The surface this nanobody has to cover is a patch of beta strands and short loops on the CRISPR-associated endonuclease Cas1 from Methanobrevibacter. The sequence used here may be just one domain of the protein.

Target: MKIVIDGYNKSIHKKDNQIVIHEKDKIIDSIKASSVNDITITGKGYITFDALNLIAENNIKFMAINPKEC

Starting nanobody: QVQLQESGGGLVQAGGSLRLSCAASGRTSSLYAMGWFRQAPGKEREFVAAINLNPIITYDADSVKGRFAISRDNAKNTVYLQMNSLKPEDTAVYYCAASEDPLSSLPRGRPDYWGQGTQVTVSS

The predicted pose of the binder on its target:
Amino acid sequence: MKIVIDGYNKSIHKKDNQIVIHEKDKIIDSIKASSVNDITITGKGYITFDALNLIAENNIKFMAINPKEC
Amino acid sequence: QVQLQESGGGLVQAGGSLRLSCAASGRTSSLYAMGWFRQAPGKEREFVAAINLNPIITYDADSVKGRFAISRDNAKNTVYLQMNSLKPEDTAVYYCAASEDPLSSLPRGRPDYWGQGTQVTVSS
């Protein structure tokens, strides 16, 4: 599964074996890391070191792209 | 409740394009996500793509990655599936689906509502 996260104030966290997506302080999705192949972020935000390690452990392709024009 | 109506299916040559539409009506303010599944003859229904409506997150199945794109109409409860570079193996009935649960994304396979389906046939 490929996930595209757009917009501002997004962050990626880890809980157990799940990738947890926040907007500001609210959880907006939680997905098993093993089901994800690609994550692309096209906005502004941050990722925790724990989440980055989970991504690496599951061989998830991770890309952060500046919104071109957009 | 919520009714989903698909449109845009049909017959197309391999390498061609189609755009599917799904309009939601009824109590649409309760919807959190919309998306597309497909079922080919003799196969199980499989996830294609989904979009969360607020905030916007898109999900694509690996089998259609780079060829299909899900989007929404900002002013209406309508989602689109743009299908490019179509292959004969994309031949299926395409179903619109919707979910009211904010933590129940459509890729997890538990939609609350289904459309009636639209046939897409890709000839070689």

Every structure and effect below is a computer prediction, and none has been confirmed at the bench. Numbering runs sequentially along each chain, with no antibody scheme. Mutations are always in the nanobody, and each variant is compared with the best design so far, which I call the template.

First comes R108S in CDR3. The starting nanobody cannot be placed reliably on Cas1, so R108 has no known partner. The variant is predicted to perform on par with the template. It has no settled position either, so dropping this positive charge does not appear to be enough, and the template stays.

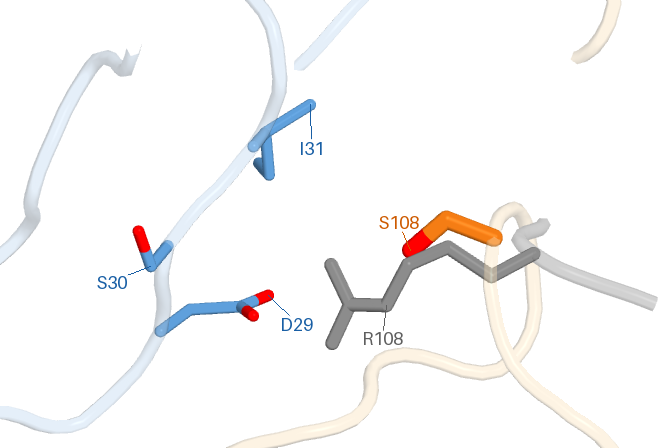
R108S near target D29, S30 and I31, with the old side chain gray, the new one orange and target residues blue. In every panel, a dashed line is a polar contact in that particular model; a bond that most other predictions lack is treated as absent in the text.

P107V changes the neighboring proline, whose contacts are equally unknown. It has no predicted effect on binding. The placement remains uncertain, leaving no interface to interpret, and the mutation is not kept.

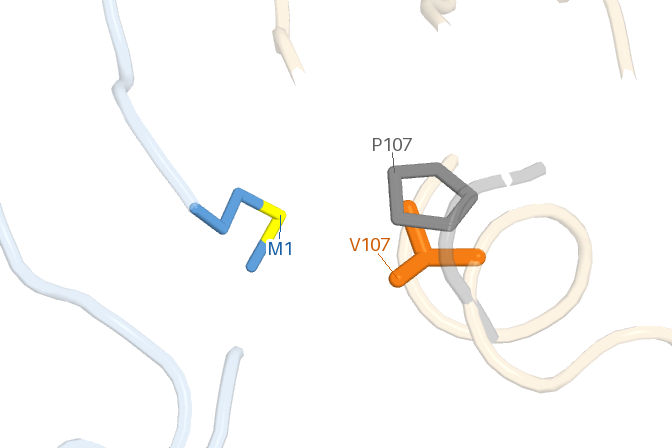
P107V near target M1.

P55N replaces a CDR2 proline, again with no contacts to go on. After this mutation, the nanobody is expected to gain affinity over the template. A defined complex appears, with N55 making a backbone hydrogen bond to target K10, hydrogen bonding to target E23 and resting against target I28. Proline restricts the backbone and has no amide hydrogen to donate, so removing it may let CDR2 fit the surface. This becomes the template.

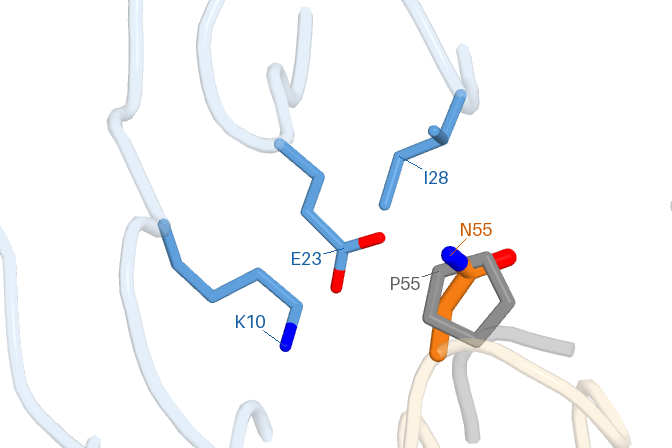
P55N with target K10, E23 and I28.

N52H+Y59F changes two more CDR2 positions. N52 only grazes target I28, while Y59 lies against target M1, I3 and I31 and hydrogen bonds to target D29. Following the pair, the modelled complex is more stable. H52 now leans on D29 and hydrogen bonds to it, and F59 keeps the three hydrophobic contacts, although N55 gives up its earlier hydrogen bonds. Plausibly histidine takes over the acid while phenylalanine suits the nonpolar patch, but their contributions cannot be separated. Both are carried forward.

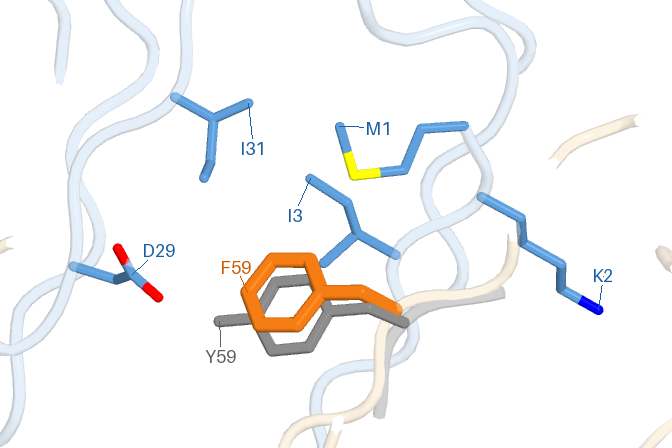
Y59F with target M1, K2, I3, D29 and I31.

In T58R+S105R, the CDR2 threonine shares a backbone-to-backbone hydrogen bond with target V4, and the CDR3 serine brushes target D29 and I31. This variant is predicted to perform far worse than the template. It loses any reliable placement. Two long, charged side chains may be hard to accommodate, though either could be responsible.

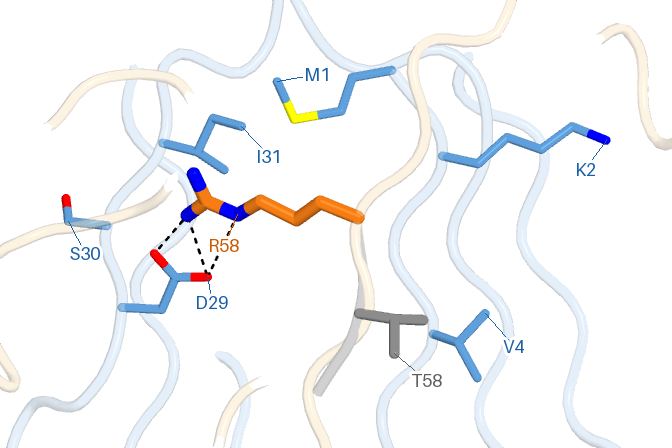
T58R with target M1, K2, V4, D29, S30 and I31.

Next is N55K+F59L. In the template, N55 touches and hydrogen bonds to target K10, and F59 covers target M1, I3 and I31. The pair sharply weakens predicted binding, and no dependable complex emerges. A lysine at 55 could be repelled by K10, and leucine may cover the hydrophobic patch less well than a flat ring.

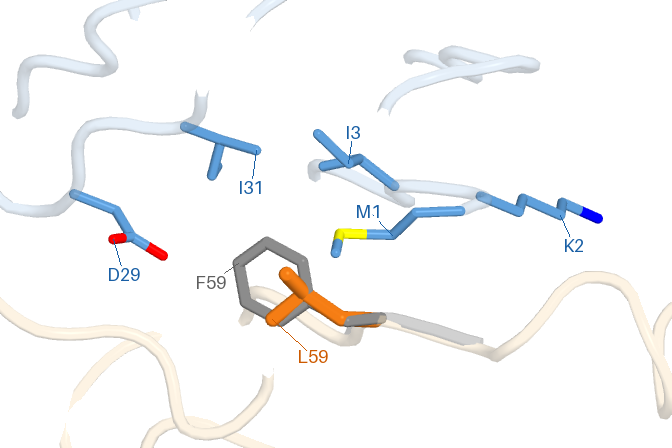
F59L with target M1, K2, I3, D29 and I31.

Y32A+T58E alters the CDR1 tyrosine, which sits against target I28 and hydrogen bonds to its backbone, along with the threonine paired to target V4. The nanobody is expected to lose affinity relative to the template. A32 makes no consistent contact, while E58 keeps the backbone bond and N55 regains its bond to target E23. Losing the tyrosine's contacts is one possible cause, but the glutamate may also carry a cost.

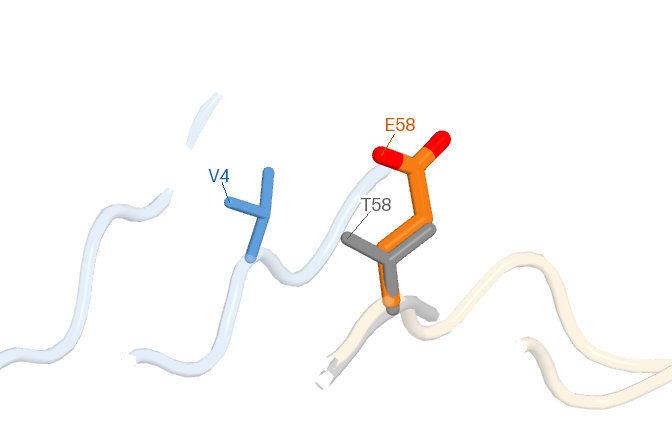
T58E with target V4.

H52K+T58Y replaces the histidine bonded to target D29 and, again, the threonine opposite target V4. The modelled complex is much less stable, and the nanobody has no well-defined position. Lysine beside an aspartate looks attractive on paper, but it may not reproduce the histidine's geometry, or the bulky tyrosine may be the problem.

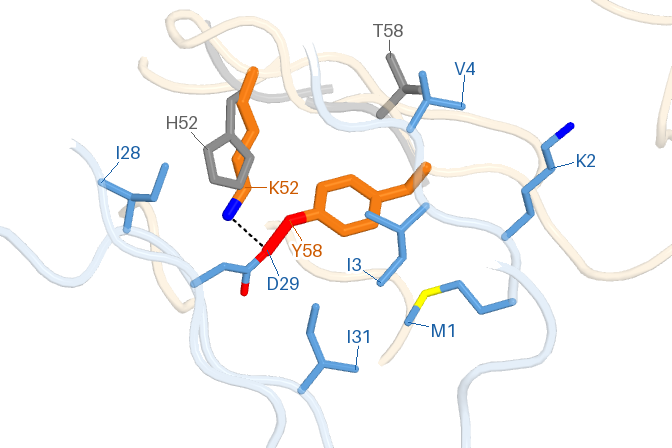
H52K+T58Y with target residues including V4, I28 and D29.

L103I+S104Q+P107V reworks CDR3, where L103 touches target I27, S104 skims target D29 and P107 lies against target M1. The variant is predicted to perform far better than the template. I103 contacts D29 and makes a backbone hydrogen bond to it, Q104 reaches target I31, and V107 stays on M1. The loop seems to sit better along this target strand. P107V made no difference alone, but that was in a poorly placed design, so its share is unknown. All three enter the template.

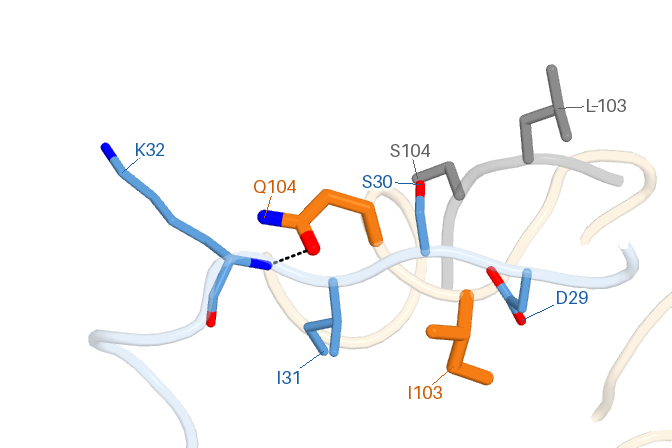
L103I and S104Q with target D29, S30, I31 and K32, the old nanobody overlaid on the new pose.

With I56N+P102H, the CDR2 isoleucine being replaced rests on target D6 and pairs with its backbone, and the CDR3 proline lightly touches target D29. These mutations greatly weaken predicted binding. The complex can no longer be placed with confidence. Asparagine may offer too little surface against D6, or CDR3 may need the proline to hold its shape.

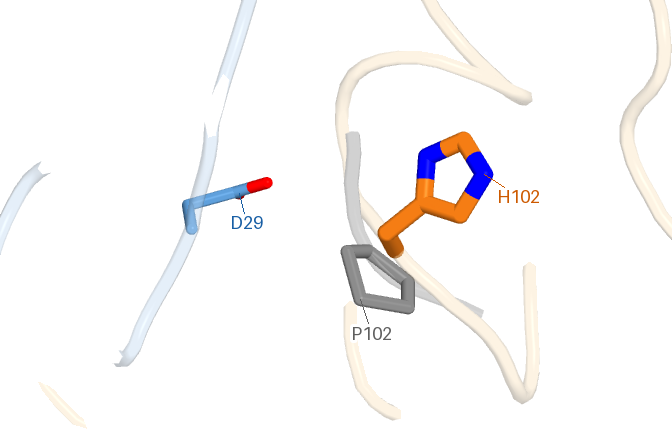
P102H near target D29, with the variant overlaid on the earlier design's pose.

T58Q changes only the residue whose backbone bonds to target V4. The nanobody is expected to lose a great deal of affinity. Q58 keeps that bond and even adds contact with V4. Nearby, N55 trades its hydrogen bond to target K10 for contact with target I28, and I57 shifts from target I5 to K10. Threonine's preference for strand conformations may matter, but the contacts do not clearly explain so large a drop.

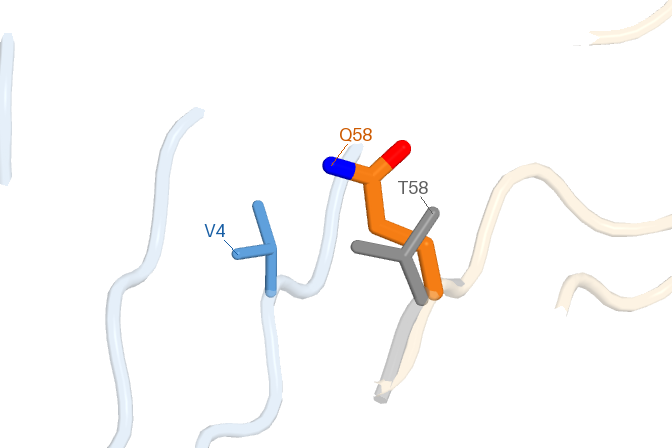
T58Q with target V4.

A33L+I56R combines a CDR1 alanine that has no regular partner with the isoleucine on target D6. Following these mutations, the modelled complex is more stable. R56 preserves the backbone pairing and side-chain contact with D6 and adds a salt bridge, whereas L33 only grazes target D29. N55 moves from its bond with target K10 to target I28, I57 picks up K10, and framework K65 meets target D38. The salt bridge is a likely contributor, though it is not tested separately. Both mutations join the template.

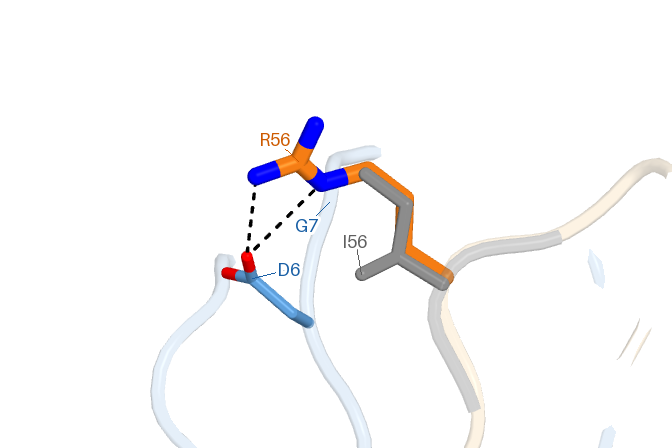
I56R with target D6 and G7.

Y32K+T58R revisits the tyrosine bonded to the backbone of target I28 and the threonine paired with target V4. The variant is predicted to perform about as well as the template. The new lysine finds no steady partner, while R58 keeps the backbone bond and lies against V4. N55 bonds to target E23 and R56 reaches target G7, but contacts with target I5, D29 and D38 slip. Gains and losses may cancel. Evidently Y32 is dispensable in this combination, and position 58 has no simple size limit. The template is unchanged.

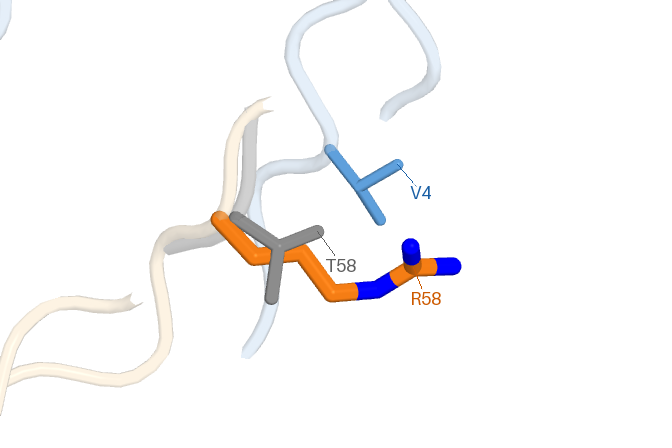
T58R with target V4.

F59S removes the ring that now covers target M1 and I3. It severely weakens predicted binding. Serine still touches both residues, and N55 recovers hydrogen bonds to target K10 and E23, although K65 leaves target D38. A small polar side chain probably buries far less of the hydrophobic patch, and the extra hydrogen bonds do not compensate.

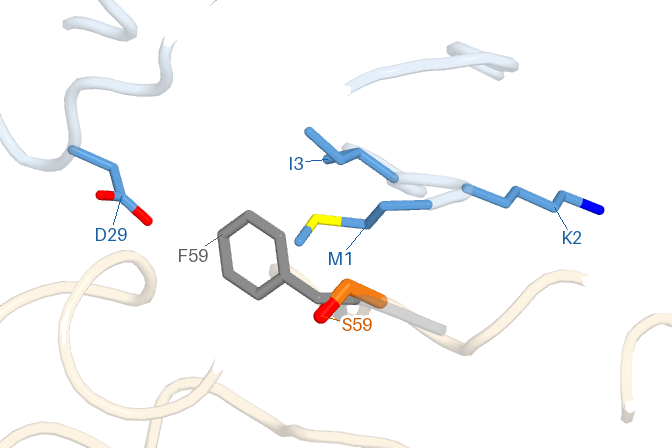
F59S with target M1, K2, I3 and D29.

H52W puts a larger ring in place of the histidine that touches and hydrogen bonds to target D29. The nanobody is expected to suffer a large loss in affinity, and its position becomes uncertain. Tryptophan can also donate a hydrogen bond, so the likely trouble is its bulk or the direction in which that donor points.

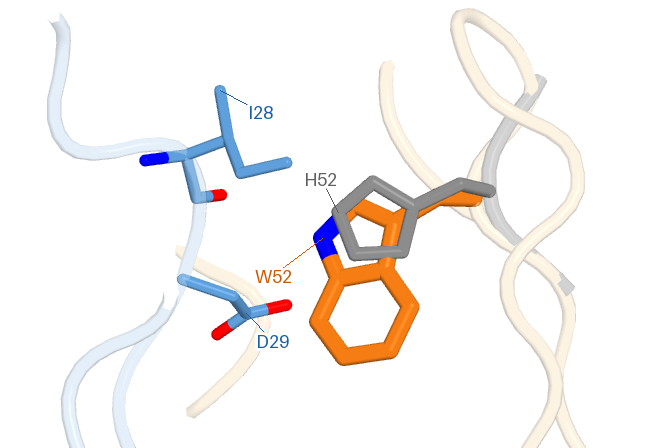
H52W near target I28 and D29, with the variant overlaid on the earlier design's pose.

R56G+Q104S shortens the arginine salt-bridged to target D6 and the glutamine lying on target I31. The modelled complex is far less stable. Neither replacement holds a lasting contact, and P102 comes away from target D29. Even the backbone bond to D6 goes, perhaps because glycine loosens CDR2, but both loops lose contacts and the blame cannot be divided.

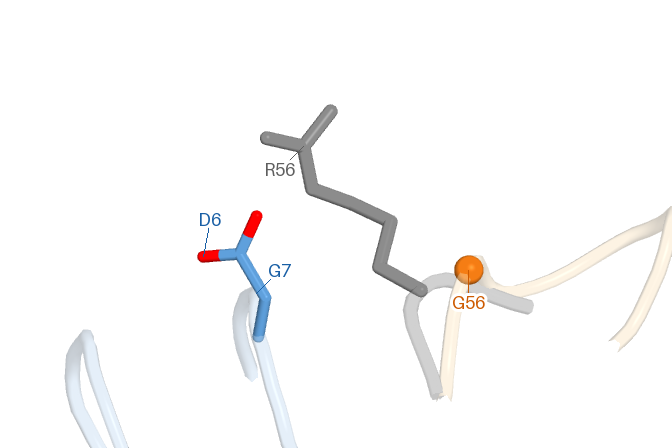
R56G with target D6 and G7.

L33Q+H52V changes two residues at target D29, the leucine that brushes it and the histidine bonded to it. The variant is predicted to perform far worse than the template. Q33 supplies a hydrogen bond to D29, and V52 lies against target I28 instead. Y32 and F59 gain contacts, while N55, K65 and P102 lose some. A bond to D29 from another position apparently cannot stand in for the histidine's fit, although the glutamine might itself be harmful.

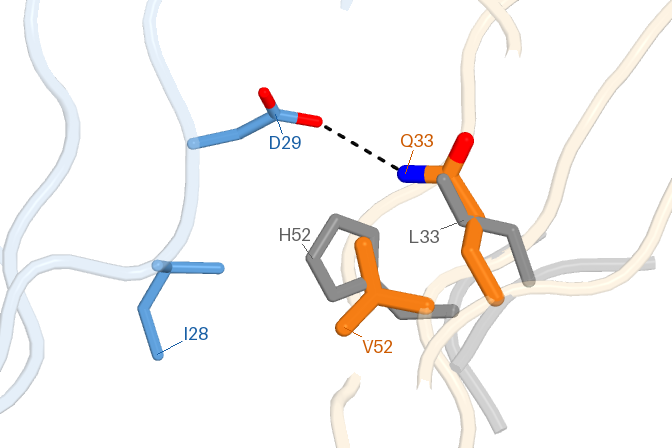
L33Q+H52V with target I28 and D29.

The best design overall is therefore the template reached with A33L+I56R. It carries A33L+N52H+P55N+I56R+Y59F+L103I+S104Q+P107V, has a confidently modelled interface, and is predicted to bind far better than the start.

Final nanobody: QVQLQESGGGLVQAGGSLRLSCAASGRTSSLYLMGWFRQAPGKEREFVAAIHLNNRITFDADSVKGRFAISRDNAKNTVYLQMNSLKPEDTAVYYCAASEDPIQSLVRGRPDYWGQGTQVTVSS

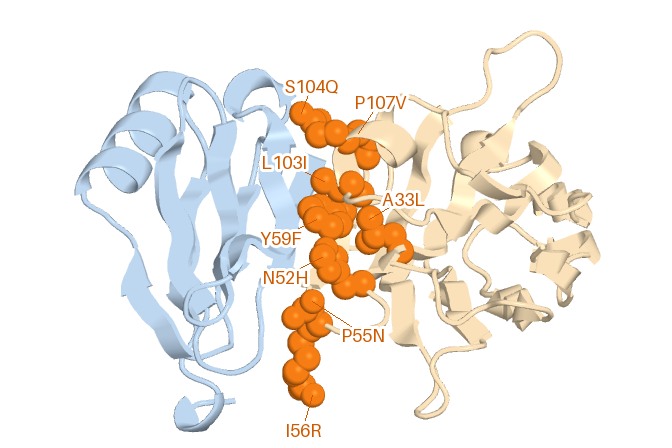
The final complex, with the target pale blue, the nanobody pale orange and side chains that differ from the start as orange spheres.

For this target, the predictions favor a binder that runs alongside the N-terminal strand. Nanobody R56, T58 and D60 pair their backbones with target D6, V4 and K2. Between them, I57 lies against target I5, K10, I21 and I28, and F59 covers target M1 and I3, with F47 and V107 also on M1. The preferred side chains are an aromatic ring at 59, a long positive one at 56 to meet D6, and asparagine over proline at 55. Threonine is the safest choice at 58, even though arginine is tolerated in one combination.

The other anchor is the target stretch from I28 to I31. It favors a compact hydrogen-bonding ring, histidine, at nanobody position 52 facing D29, with P102, I103 and Q104 lying along the strand. Y32 bonds to the backbone of target I28 but seems less critical. At the edge, framework D62 hydrogen bonds to target N37 and the M1 backbone, and K65 forms a salt bridge with target D38. D62 also sits near that like charge, and no variant tests either framework position.

The predictions argue against serine at 59, tryptophan at 52 and glutamine at 58, each very costly on its own. Shrinking 56 or putting lysine or valine at 52 also looks risky, though those appear only in pairs. Avoid trading a well-fitted side chain for extra hydrogen bonds, since several variants gain them and are still predicted to bind less well.